# Side-chain swaps in a minibinder against corrinoid adenosyltransferase

The target is corrinoid adenosyltransferase from Candidatus Shapirobacteria.

Target sequence: MSIVTKTGDKGETGVMGKRLSKDDVLLETIGELDELMAVMGIVKLKIKINELIIKNINNDLYKISGLLAGWKVEIDLVSKIKKMEDEIYKKEKKMKLVNRFLKPGDDLDVWLNWARTVCRRAERRMVSLNKVEKIDKNILIFINRLSDYLFILSRRQK

Starting binder sequence: GEEEKRERIRRAALEVIEEVKEKFRKGKLSPEVLAKKALKVLKMVGPDIPPEQAVRIFFRLLRQKMFQ

The two are predicted to dock like this:
Amino acid sequence: MSIVTKTGDKGETGVMGKRLSKDDVLLETIGELDELMAVMGIVKLKIKINELIIKNINNDLYKISGLLAGWKVEIDLVSKIKKMEDEIYKKEKKMKLVNRFLKPGDDLDVWLNWARTVCRRAERRMVSLNKVEKIDKNILIFINRLSDYLFILSRRQK
Amino acid sequence: GEEEKRERIRRAALEVIEEVKEKFRKGKLSPEVLAKKALKVLKMVGPDIPPEQAVRIFFRLLRQKMFQ
Repeated sequence: MSIVTKTGDKGETGVMGKRLSKDDVLLETIGELDELMAVMGIVKLKIKINELIIKNINNDLYKISGLLAGWKVEIDLVSKIKKMEDEIYKKEKKMKLVNRFLKPGDDLDVWLNWARTVCRRAERRMVSLNKVEKIDKNILIFINRLSDYLFILSRRQK
Repeated sequence: GEEEKRERIRRAALEVIEEVKEKFRKGKLSPEVLAKKALKVLKMVGPDIPPEQAVRIFFRLLRQKMFQ
């Protein structure tokens, strides 16, 4: 029994049962980034702090998605990573100055922890993509640092 | 149970996916639009469904429908 495909109407018909190709891993990675950007947008609306920083990170994720898709995109990833590292450092320093430690059972912001979970999943997809098609190392560093940043933001004490 | 919750998510997601397809066709899809559409799915399914589950299923279905 053959699979019937449609052509000539500019539609694309998937072929059922075929193994994922290198392009399929790329599309899965871009899809995970789409979900991450959406979740970051929801979180921005829910927590209403650091909105400009979150908006700028979302714009950076959009550009990274473009780079992975093969678009000519201008972004200085080294500078973007440094900005995130500086923000992480500032928050860690403040936490040490108030001498507070996260204890078992302390609450984490559920919205930011959700975003962190999605970010870590996107990172795993990027690692898988990198195994079959080498990508800019700074993209991997960026997504890794974003996970750290979201974790630091999620540590809220009252 | 869980099957009822998944069906609620699926039905809400499919409706919102048609809106996403229209935005895509008009060249108006953006990260902010995707966030608004994901939030619409969350409002449609109600507060008893974890947002993580609803949004994950929404994006899985969206990828399937956008590439068929």

Every structure and binding outcome here is computed, and none has been measured.

1. The V55M variant is predicted to leave the binder far less able to bind the target. In the starting design, V55 of helix 3 packs against the target's W114. Methionine still reaches that ring, but the binder shifts, and its L34 comes to rest on the target's A38. A compact valine probably lets the helix sit at a distance that a longer side chain disturbs. The starting design remains the current lead.

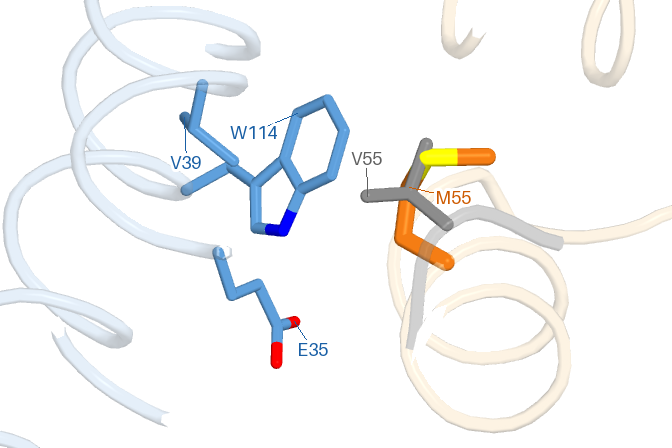
V55M with the target's E35, V39 and W114, showing the old side chain in gray, the new one in orange and target residues in blue. These views use one predicted model apiece and draw its polar contacts as dashes; the text goes by what most predictions agree on, which may be fewer bonds.

2. For P31L, the prediction is a loss in affinity. P31, in binder helix 2, lies against both M37 and Y62 of the target, whereas leucine touches only M37. Proline rings often stack well on aromatic side chains, so losing the tyrosine contact is a likely cost. P31 stays.

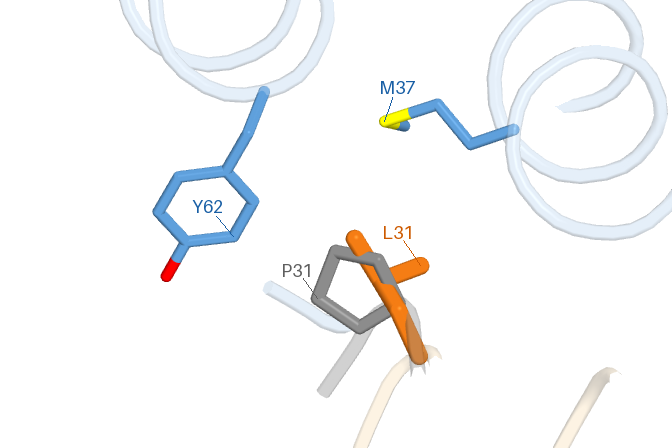
P31L with the target's M37 and Y62.

3. Introduced into the current lead, R56H produces a predicted gain in binding. R56, in helix 3, forms salt bridges with the target's E32 and E35, but its positive charge also lies near the target's R121 and R125. Histidine gives up the salt bridges and instead hydrogen-bonds to, and packs against, both E35 and R121. A mostly neutral ring that can donate and accept hydrogen bonds seems to suit this patch of mixed charge, engaging both partners without repulsion. H56 is carried forward.

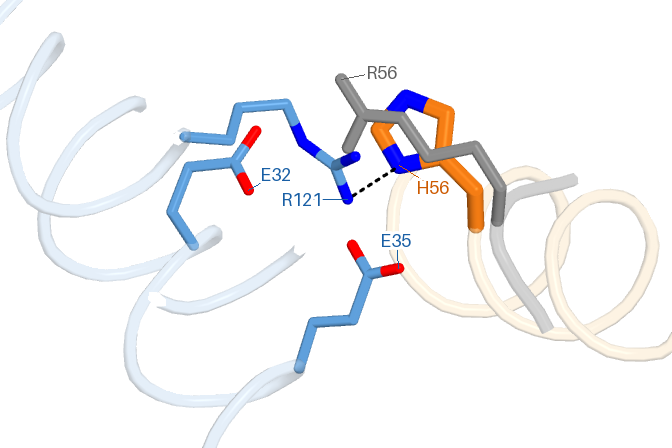
R56H with the target's E32, E35 and R121.

4. The variant combining E52P and F67Y, both in helix 3, is expected to bind the target better. Position 52 packs on the target's W114 before and after the swap. Position 67 moves from the target's I3 to its M1 and L27, and the binder's L34 gains a contact with the target's D34. Proline may steady the first turn of the helix, and tyrosine may sit better at a partly exposed edge, but the gain cannot be assigned to either alone. Both enter the current lead.

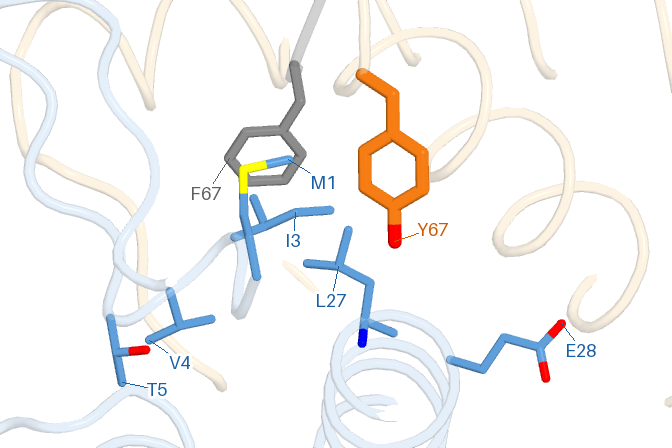
F67Y with the target's M1, I3, V4, T5, L27 and E28.

5. For E32D, the prediction is no real difference in affinity. The binder's E32, in helix 2, has no lasting contact with the target, while the shorter aspartate forms a salt bridge with the target's K44. The binder also shifts, and its R63 loses contact with the target's G31. The gain and loss may cancel, or the new bridge may be worth little, as is common for charge pairs exposed to water. The swap is not kept.

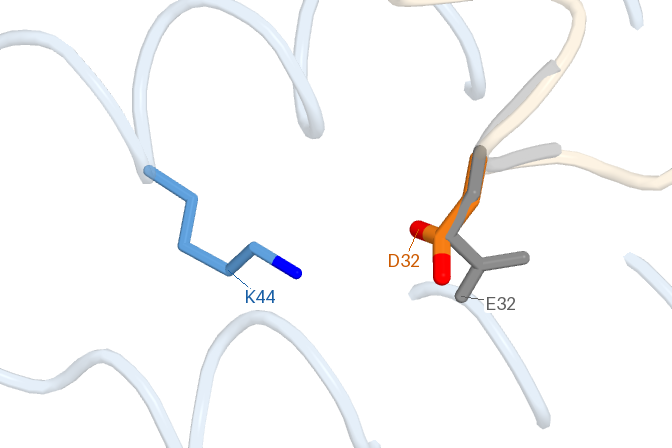
E32D with the target's K44.

6. Made in the current lead, L39F produces no net change in predicted binding. L39, in helix 2, packs on the target's I42, whereas phenylalanine only grazes I42 and K46. The binder moves, bringing its L34 onto the target's A38 and its P51 onto the target's W111, while its H56 stops packing on the target's R121. The larger ring appears to redistribute contacts without improving the fit. L39 stays.

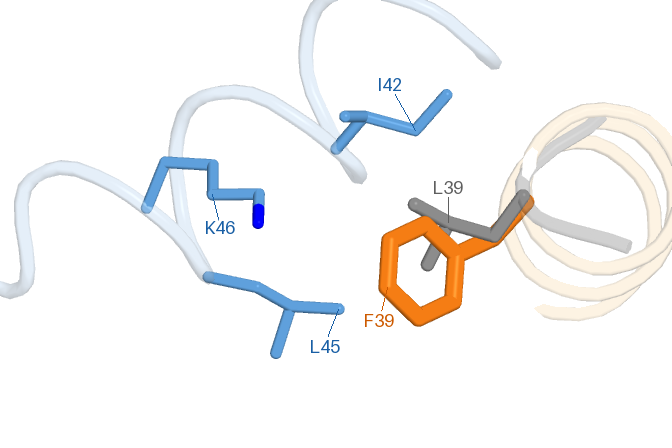
L39F with the target's I42, L45 and K46.

7. The I49V variant is predicted to leave the binder about as able to bind as before. Position 49 lies in the loop ahead of helix 3, and neither residue makes a steady contact with the target. Trimming one carbon away from the interface presumably changes little that the target encounters. The current lead is unchanged.

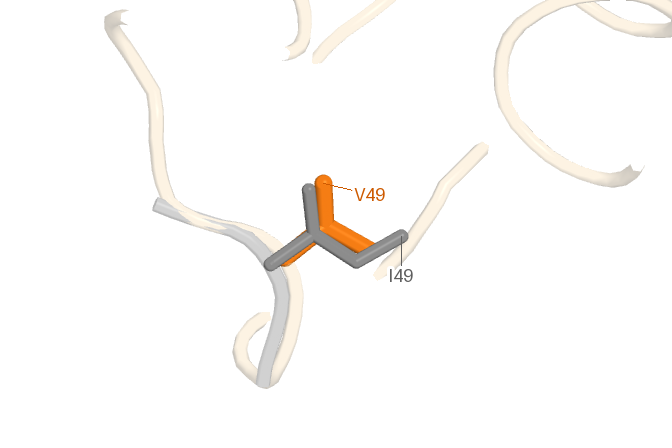
I49V, with no target residue near enough to be drawn.

8. For L34Y, the prediction is a large loss in affinity. The binder's L34, in helix 2, packs against the target's D34. With tyrosine, the complex cannot be modelled reliably, so there are no new contacts to interpret. A plausible explanation is that the long, rigid aromatic side chain does not fit the space that leucine occupies. L34 stays.

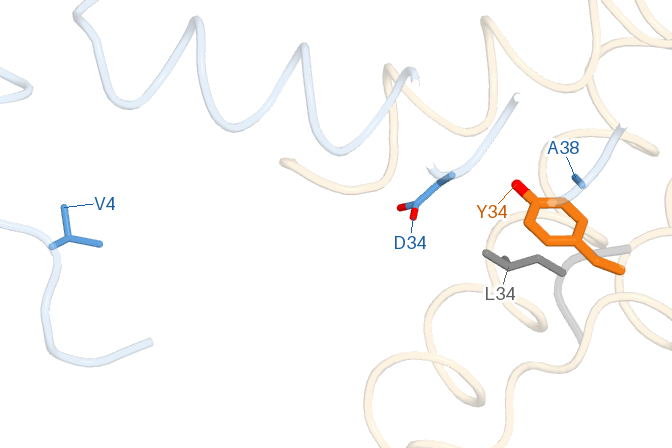
L34Y with the target's V4, D34 and A38.

9. Introduced into the current lead, V55K produces a large predicted loss in binding. Valine's contact with the target's W114 disappears, and the binder adopts a different pose. There the lysine forms salt bridges with the target's E32 and E35 and packs on E35, but lies near the like charge of the target's R121. Taken with step 1, this suggests that position 55 needs a short nonpolar side chain, and that new salt bridges do not make up for its loss. V55 stays.

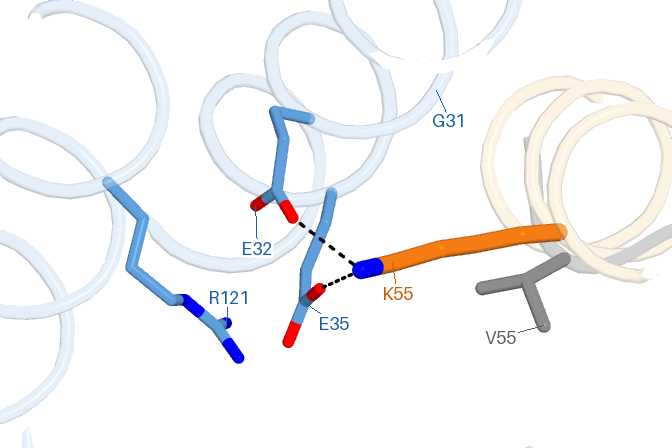
V55K with the target's G31, E32, E35 and R121, the old binder laid onto the new pose.

10. The F59K variant is expected to leave the binder much less able to bind. F59, in helix 3, lies across the target's D34, E35 and A38, and with lysine no dependable pose emerges. Neighboring acids might seem to invite a positive charge, but their side chains also contain carbon that can be packed against. The broad, flat ring probably covers this stretch of target helix in a way that a flexible, charged chain cannot. F59 stays.

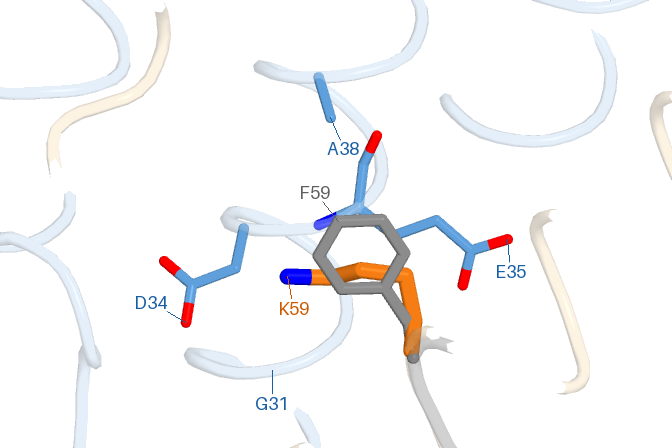
F59K with the target's G31, D34, E35 and A38, the variant laid onto the earlier design's pose.

11. For P52V, the prediction is a steep fall in affinity. Valine still packs on the target's W114, but elsewhere the binder's L34 no longer packs on the target's D34, nor its H56 on the target's E35. Nonpolar contact with the tryptophan is therefore probably only part of what matters. Proline fits well in the first turn of a helix and may set the angle of helix 3. P52 stays, although this comparison with valine does not settle which swap helped in step 4.

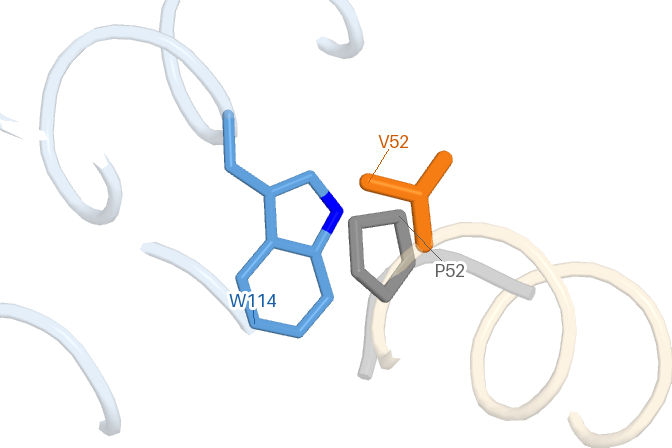
P52V with the target's W114.

12. Made in the current lead, R60K leaves predicted binding essentially unchanged. Neither residue at this helix 3 position holds a steady contact with the target, and the positive charge is preserved. The binder's R63 loses its contact with the target's G31, as in step 5, again with no apparent net cost. R60 stays.

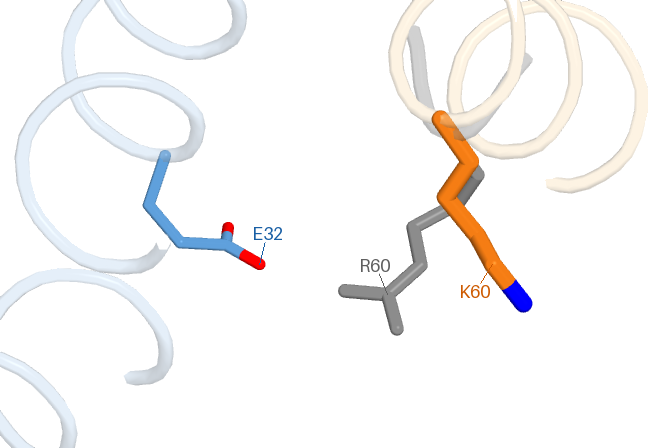
R60K with the target's E32.

13. The variant combining H56T and L62A, both in helix 3, is predicted to bind far more weakly. In the current lead, H56 hydrogen-bonds to the target's E35 and R121, while L62 has no persistent target contact. The variant cannot be placed on the target with confidence. Threonine may be too short to bridge the charged pair, and alanine may weaken the binder's own packing, but the two effects cannot be separated. Neither swap is kept.

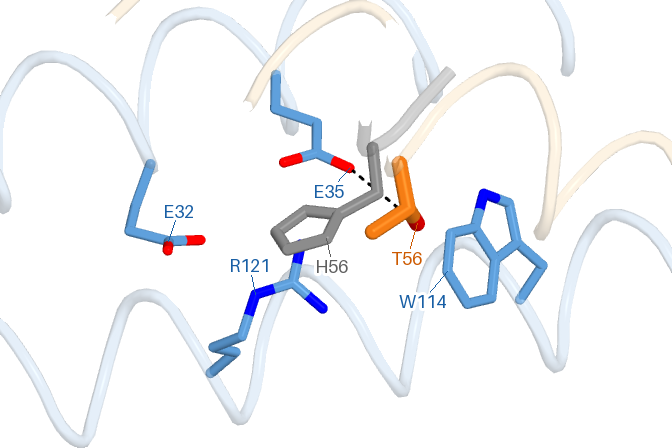
H56T with the target's E32, E35, W114 and R121.

14. For L62K, the prediction is a gain in affinity. Where leucine makes no lasting contact, lysine forms a salt bridge with the target's D34, and the binder shifts. The benefit probably comes from adding a charge pair at a position that was offering the target little, whereas the lysines at 55 and 59 replaced side chains already packed against it. K62 joins the current lead.

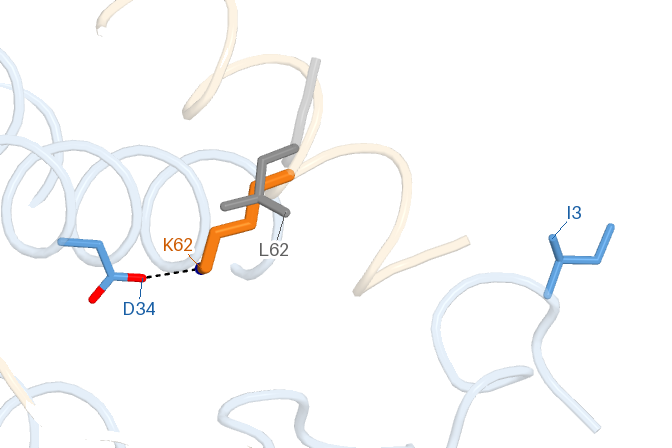
L62K with the target's I3 and D34.

15. Introduced into the current lead, A35G produces a predicted loss in binding. The binder's A35, in helix 2, nestles against the target's A38 and G41, while glycine only brushes A38 and I42. Small residues on both sides allow helices to approach closely, and the alanine methyl probably fills the remaining gap. Glycine may also make the binder's helix less stable. A35 stays.

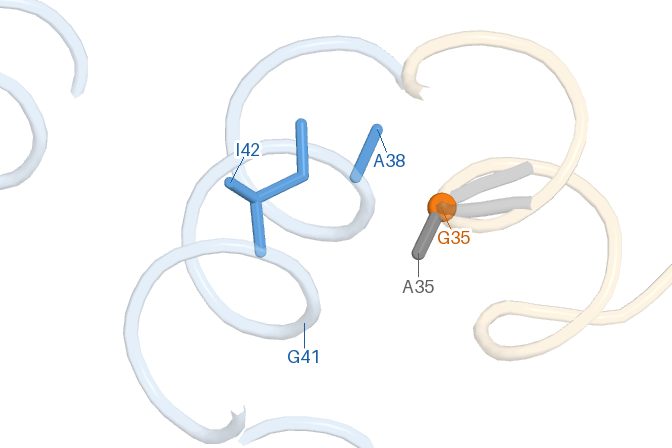
A35G with the target's A38, G41 and I42.

16. The variant combining F59L and R63K, both in helix 3, is expected to be far less able to bind. In the current lead, F59 covers the target's D34, E35 and A38, and R63 packs on the target's E28 and forms a salt bridge with it. No reliable pose is found for the variant, even though each swap keeps the broad chemical class of its residue. Loss of the aromatic ring would be consistent with step 10, but R63K may contribute too. Neither is kept.

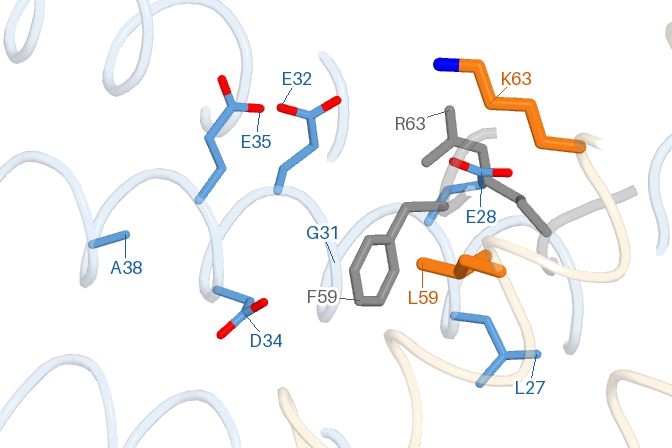
F59L and R63K with the target's L27, E28, G31, E32, D34, E35 and A38.

The best design overall is the one from step 14, which carries E52P, R56H, L62K and F67Y. It is predicted to bind far better than the starting design, and its interface is modelled with confidence.

Final binder sequence: GEEEKRERIRRAALEVIEEVKEKFRKGKLSPEVLAKKALKVLKMVGPDIPPPQAVHIFFRLKRQKMYQ

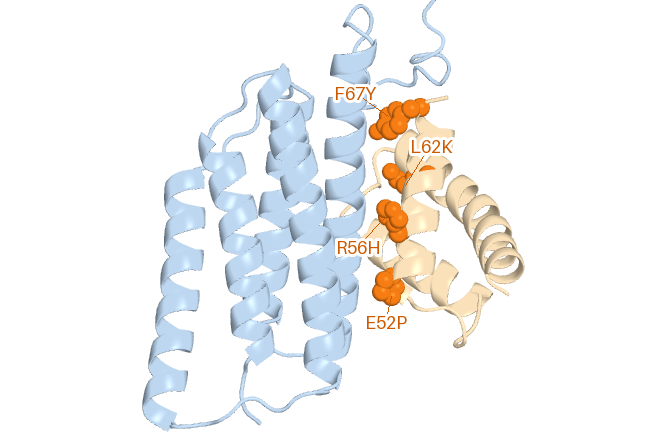
The whole final complex, with the target in pale blue, the binder in pale orange and the side chains that differ from the start as orange spheres.

Against this target, the predictions favor compact nonpolar side chains at the close contacts. On binder helix 3, P51, P52 and V55 gather around the target's W114. On helix 2, P31 meets the target's M37, N58 and Y62, L34 meets its D34 and A38, and A35 fits against its A38 and G41. The broad ring of the binder's F59 is favored over the target's D34, E35 and A38.

Among polar contacts, the predictions favor histidine at binder position 56, bridging the target's E35 and R121, and lysine at 62, paired with the target's D34. The binder's R63 pairs with the target's E28, Y67 rests on its L27, and the backbone of L29 hydrogen-bonds to its Y62, though none of these is tested alone. Binder positions 32, 39, 49 and 60 tolerate the modest swaps tried.

The predictions disfavor longer side chains at binder position 55, tyrosine at 34, glycine at 35, leucine for P31, valine for P52, and lysine in place of the packed residues at 55 and 59. Added charge fares best where it reaches an opposite charge on the target without removing a side chain that already packs there.